Client: The target is dynein light chain from Sordariomycetes.

Target sequence: MADAKSTSPAPREKLEAQVKSADMTEDMQQECIEVAQEAMAKFTIEKDIAQHIKRTFDERKGPTWHCIVGRNFGSFVTHETKHFIYFYLGHCAILLFKTQ

Starting binder: MSYLDRLIALFREEAPDAEIVMAFQDKDLLFFTIEIENPEQASKIEEIGRRFLERTGLGVVVLMRLKEPQ

The predicted pose of the binder on its target:
């Protein structure tokens, strides 16, 4: 009998995404989710996760992107945004937005 | 009255020319998108949010956008 799949490890399961609010195309939302999933697979520290996401989007979409990972927000106000997404991967909150 | 409703009321009272496009609460975070007619409105909106955070301890996120001219 060939391998039984029941015992083989799957790749680490992707964390489930829950989009809370967004102002961007659905294709861009999916790209944000995929990059965040990649970042969370590579890094465990929220600041490192956020940096990976920001750098990826600055390179792909042009500056200037801002990313906050985790729910420890103080008063956060911006004068002008072009795109944003606020979503969870598992229990981890992620805010990603572009200024200019 | 919920904390979200209280902050909505403050924005409407103290910054009536700004339009709240979306508002929701996610646990201890209040999240707003607001359209403003000119950049000068931003400082008042920031002050309202900061004051609310100081009084309640809830996080406040406001993403602002200028309205397109008609």
């Amino acid at each position: 009998m060939a391998d039984a799949k029941s015992t083989s490890p799957a790749p680490r399961e992707k964390l489930e995404a829950q989009v809370k609010s967004a102002d961007m195309t659905e294709d861009m939302q999916q790209e944000c989710i995929e990059v965040a999933q990649e970042a969370m697979a590579k890094f465990t520290i929220e600041k490192d996760i956020a940096q990976h996401i920001k750098r990826t989007f600055d390179e792909r979409k042009g500056p200037t992107w801002h990313c906050i990972v985790g729910r420890n927000f103080g008063s956060f106000v911006t004068h002008e945004t072009k795109h944003f997404i606020y979503f969870y991967l598992g229990h981890c909150a992620i805010l990603l937005f572009k200024t200019q | 009255m919920s904390y979200l409703d209280r902050l909505i009321a403050l924005f409407r009272e103290e910054a009536p020319d700004a339009e709240i496009v979306m508002a929701f609460q996610d646990k201890d975070l209040l999240f707003f998108t607001i359209e403003i007619e000119n950049p000068e409105q931003a400082s008042k909106i920031e002050e309202i949010g900061r004051r609310f955070l100081e009084r309640t301890g809830l996080g406040v996120v406001v993403l602002m956008r200028l309205k397109e001219p008609q």

Consultant: All structures and outcomes here are computed predictions, with nothing measured in a lab.

Client: The first binder variant is D26->A/T33->E/E37->D. In the first strand, D26 hydrogen-bonds to target Y86 and Y88; in the second, T33 rests on target F84. Loop residue E37 has no steady partner. What happens?

Consultant: A large predicted loss, so the starting binder remains the template. The variant cannot be placed reliably on the target. Removing the bonds to the tyrosines or putting a charge beside an aromatic ring could be responsible.

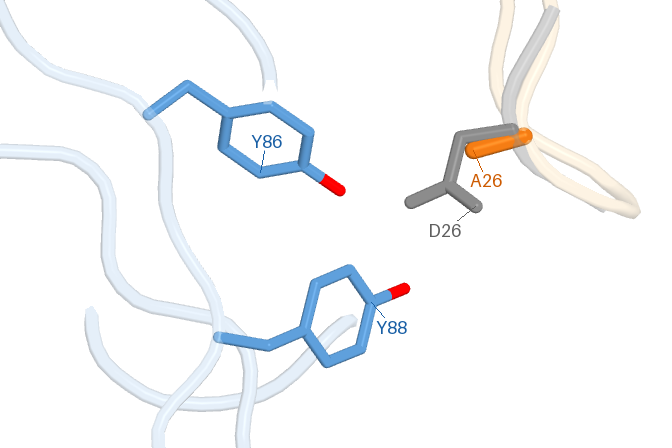
Binder D26->A, overlaid on the earlier pose near target Y86 and Y88, with the old side chain gray, the new one orange and target residues blue. The close-ups each come from a single predicted structure, whose polar contacts are dashed; the text goes by what most predictions agree on, which may be fewer bonds.

Client: What about M22->K/D28->E/L29->N? First-strand M22 grazes target S21, loop residue D28 forms a salt bridge with target R71, and second-strand L29 lies against target F73 and Y86.

Consultant: This brings a predicted gain and becomes the template. The pose shifts, and N29 hydrogen-bonds to target Y88 and the backbone of target R71 and F73. E28 keeps the salt bridge and adds a bond to target N72, while K22 makes only light contact. Binder D26 now pairs with target K20. Asparagine's amide plausibly suits the target loop's exposed backbone, though its effect is not isolated.

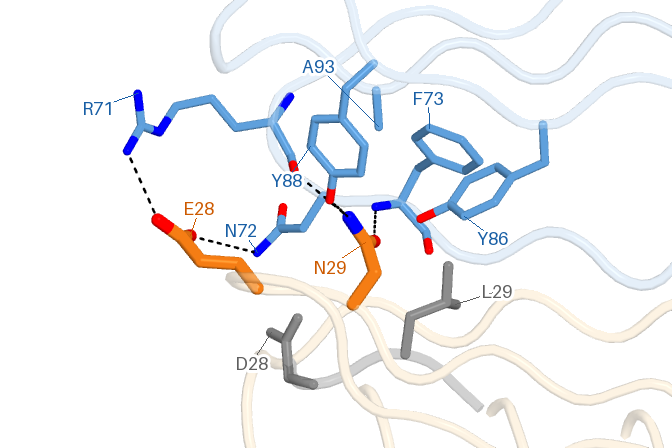
Binder L29->N/D28->E near target R71, N72, F73, Y86 and Y88.

Client: And F32->V/V61->I? Second-strand F32 has no lasting target contact, and third-strand V61 touches target F73.

Consultant: The predicted loss is large, and the template stays. I61 reaches target Y86 as well, but binder E28 loses its bond to target N72, and binder V60 and M64 lose contact with target F76. V32 remains off the interface, so shrinking it may disturb the binder's own core.

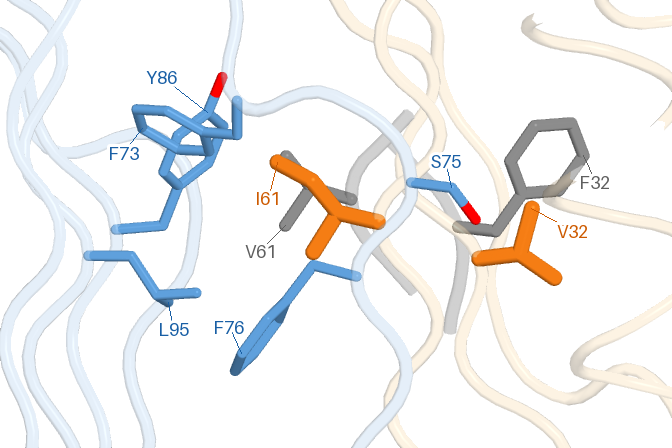
Binder V61->I/F32->V with target F73, F76 and Y86.

Client: How does F31->K/I36->H/M64->Y fare? In the second strand, F31 sits against target S21 and Y86, and I36 brushes target H79. Third-strand M64 touches target F76 and pairs its backbone with target V77 and H79.

Consultant: It gives a large predicted loss and is dropped. No dependable pose emerges. Burying lysine's charge against an aromatic surface is a likely cost, although the other substitutions may contribute.

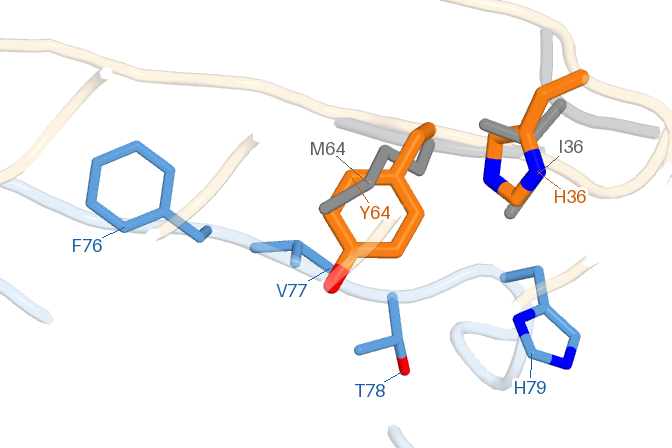
Binder M64->Y/I36->H, overlaid on the earlier pose beside target F76, V77, T78 and H79.

Client: What does L63->M do alone? This third-strand leucine nestles against target V77 and F84.

Consultant: The prediction is essentially unchanged, so the template keeps leucine. Methionine holds both contacts and extends to target L95, apparently too little to matter here.

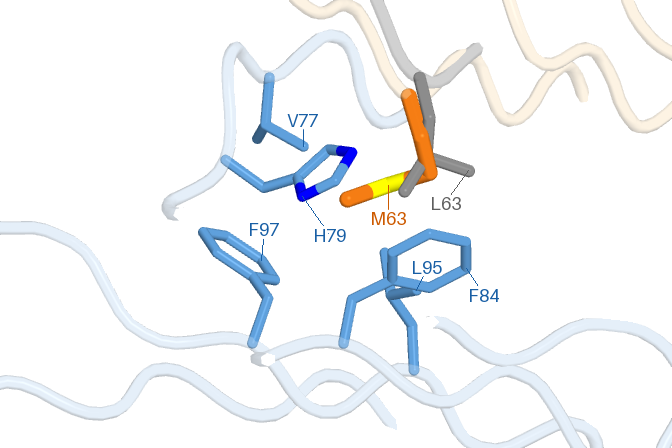
Binder L63->M among target V77, F84, L95 and F97.

Client: And S43->R/R65->K? S43, in the second helix, has no regular partner on the target; third-strand R65 just reaches target H79.

Consultant: Neither a gain nor a loss is predicted, and the template stands. Binder K22 picks up a hydrogen bond to target S21, but neither new side chain engages the target steadily, which probably explains the indifference.

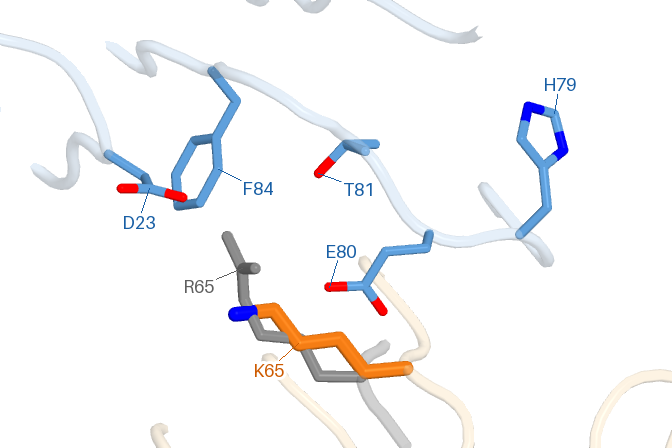
Binder R65->K near target D23, H79 and T81.

Client: What comes of D26->F/F31->I/V60->Q? D26 has its salt bridge to target K20 and a backbone bond to target Y88. F31 meets target S21 and Y86. Third-strand V60 pairs its backbone with target F73 and S75 and leans on target F76.

Consultant: A large predicted loss, with nothing carried forward. The binder's placement becomes uncertain. A charge, an aromatic ring and a strand-favoring valine disappear together, so the cause cannot be narrowed down.

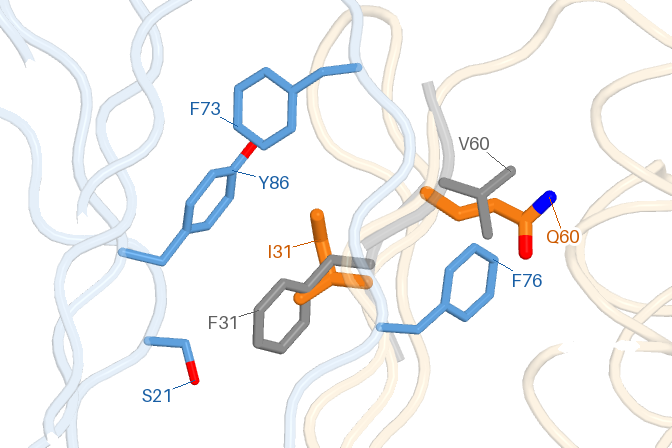
Binder V60->Q/F31->I with target S21, F73, F76 and Y86.

Client: How about L53->M/V61->I? Second-helix L53 skims target F73 and G74, while V61 rests on target F73.

Consultant: The pair yields a predicted gain, and both enter the template. M53 settles against target G74 and F76, and I61 spans target F73 and Y86. Fuller hydrophobic coverage of these rings is the likely benefit. Since isoleucine is acceptable here, F32->V becomes the stronger suspect in the earlier loss.

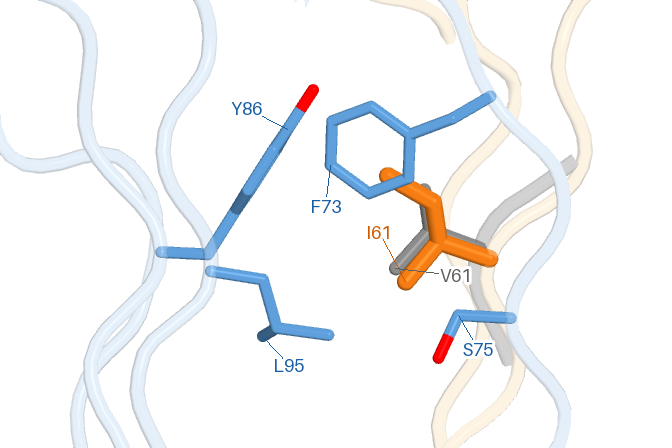
Binder V61->I beside target F73, S75, Y86 and L95.

Client: What does L63->M do on this template, where leucine still contacts target V77 and F84?

Consultant: Here it produces a predicted gain and is kept. M63 touches those two residues plus target L95 and F97. The preceding substitutions may seat the flexible side chain deeper in this hydrophobic patch, since it did not engage target F97 before.

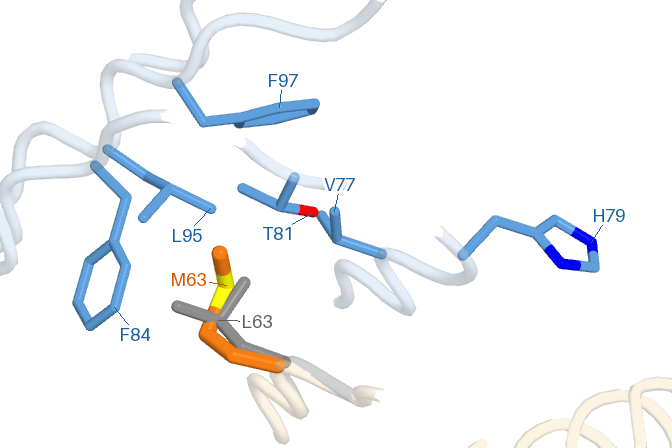
Binder L63->M with target V77, F84, L95 and F97.

Client: And D26->A/T33->E? D26 contacts target K20 and Y88, including the salt bridge, while T33 now lacks a steady partner.

Consultant: A predicted gain follows, making this the template. A26 gives up the salt bridge but keeps both contacts and the backbone bond to target Y88. E33 hydrogen-bonds to target S21. Both substitutions were in the first variant's large loss; the shifted pose may now offer glutamate a polar partner and make aspartate dispensable, though E37->D is also absent.

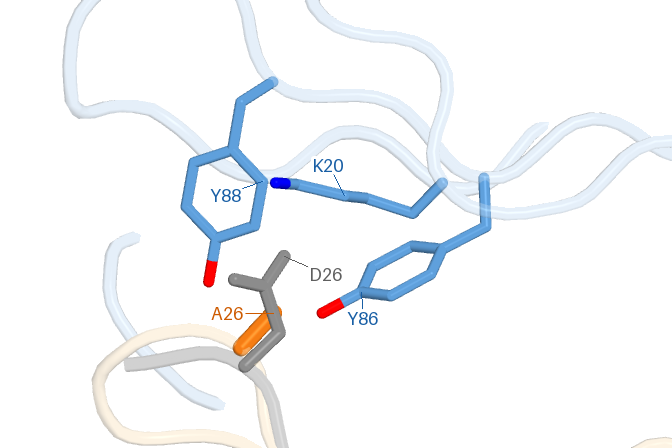
Binder D26->A near target K20, Y86 and Y88.

Client: What about two loop substitutions, K27->G/L58->Q? K27 lies along target Y88, and L58 lightly touches target N72.

Consultant: They cause a large predicted loss and are discarded. G27 only grazes target K20 and Y88, and Q58 remains marginal. Binder A26 switches its backbone bond to target Y86, binder F24 loses that tyrosine, and binder K22 loses its bond to target S21. Glycine may loosen the turn between the strands, though glutamine could also unsettle the fold.

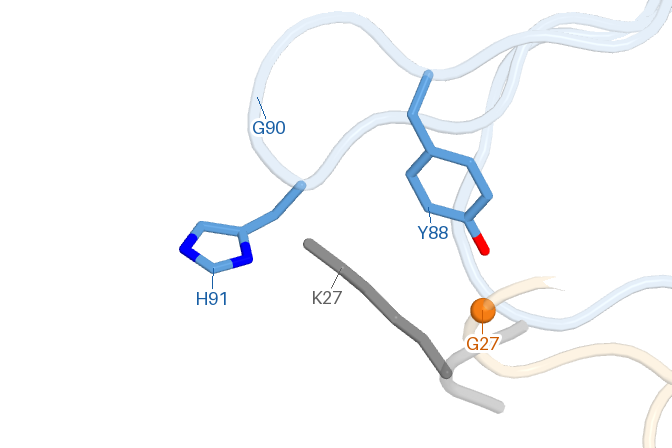
Binder K27->G near target Y88, G90 and H91.

Client: How does V21->K/F24->I/A26->D compare? All are in the first strand. V21 has no stable contact, F24 covers target K20, S21 and Y86, and A26 meets target K20 and Y88.

Consultant: It comes out about level in the prediction, leaving the template as it is. K21 stays off the interface, I24 retains only target K20, and D26 restores the salt bridge. Added polar contacts may offset the reduced packing, or each change may matter little.

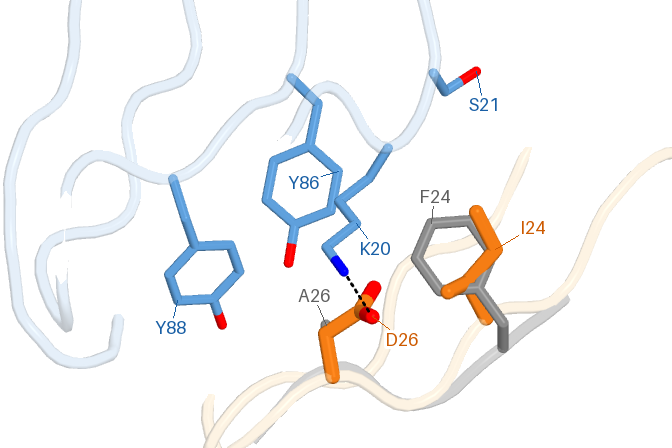
Binder A26->D/F24->I with target K20, S21, Y86 and Y88.

Client: And A42->L/E46->Q/R65->V? In the second helix, A42 brushes target T78 and E46 rests on target F76. R65 by now forms a salt bridge with target D23.

Consultant: That is a predicted loss, so the template holds. L42 and Q46 keep similar contacts, but V65 merely skims target H79. The missing salt bridge is the likeliest cause; it was not there to lose when R65->K was tolerated.

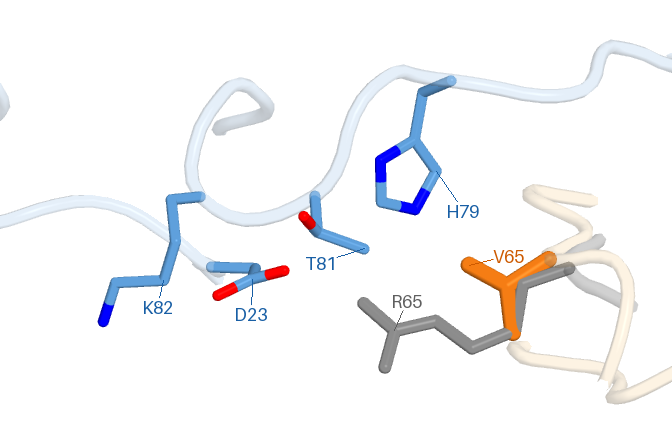
Binder R65->V near target D23, H79, T81 and K82.

Client: What happens with A42->L/E46->V/V60->Y? A42 grazes target T78, E46 and V60 both touch target F76, and V60 pairs with the backbone of target F73 and S75.

Consultant: A large loss is predicted, and none is retained. Y60 preserves the backbone bonds, yet binder positions 46, 50 and 60 all lose target F76. L42 has no steady contact, and binder K22 and E33 lose their bonds to target S21. Bulky tyrosine may displace the helix, but the substitutions are not separated.

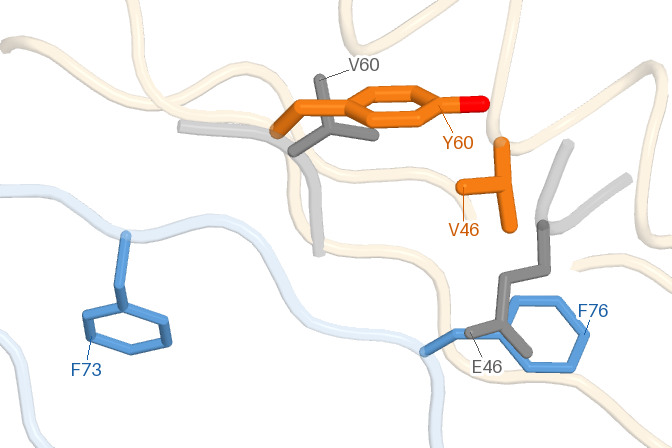
Binder V60->Y/E46->V beside target F73 and F76.

Client: What about S43->R alone, where the helix serine still has no consistent partner?

Consultant: No appreciable change is predicted, and serine stays. Arginine finds no partner either, suggesting that this position lies outside the interface.

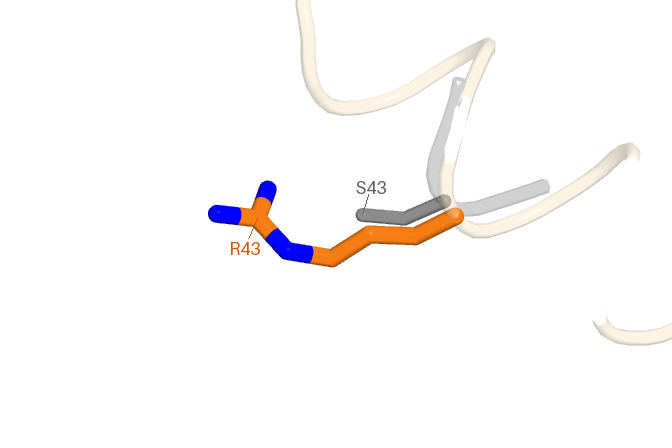
Binder S43->R, with no target residue close enough to draw.

Client: And F31->V/R65->K? F31 lies against target S21, F84 and Y86, while R65 pairs with target D23.

Consultant: The result is a large predicted loss, so the template is unchanged. V31 reaches only target Y86, and K65 makes no salt bridge. Binder M63 loses target V77, although binder N29 adds a bond to target Y86. Valine is probably too small for the aromatic patch, and lysine may lack arginine's reach; either could contribute.

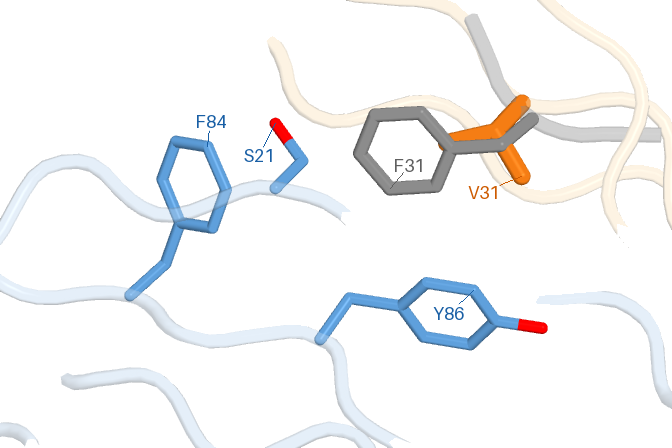
Binder F31->V with target S21, F84 and Y86.

Client: Which design is best overall?

Consultant: The current template, a large predicted gain over the start, with a confidently modelled interface. It carries M22->K/D26->A/D28->E/L29->N/T33->E/L53->M/V61->I/L63->M.

Final binder: MSYLDRLIALFREEAPDAEIVKAFQAKENLFFEIEIENPEQASKIEEIGRRFMERTGLGVIVMMRLKEPQ

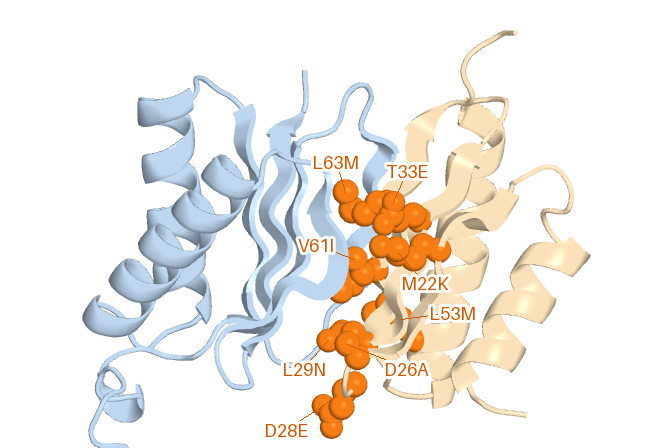
The whole final complex, with the target pale blue, the binder pale orange and side chains that differ from the start as orange spheres.

Client: What does this target want from a binder?

Consultant: The predictions favor a strand whose backbone, at binder V60, V62 and M64, pairs with target F73, S75, V77 and H79. Hydrophobic side chains surround it: isoleucine at 61 against target F73 and Y86, flexible methionine at 63 reaching target F84, L95 and F97, and an aromatic ring at 31 against target F84 and Y86. Binder E46, R50 and M53 cover target F76 from the helix.

At the edges, they favor polar partners: binder N29 for the target's loop backbone, E28 for target R71, E33 for target S21 and R65 for target D23. Binder position 43 tolerates serine or arginine, and position 26 appears to accept alanine or aspartate in the final pose.

They disfavor variants that replace binder F31 or V60, shrink F32, put glycine at 27 or break R65's salt bridge. Those warnings all come from combined substitutions, so each position's share remains an inference.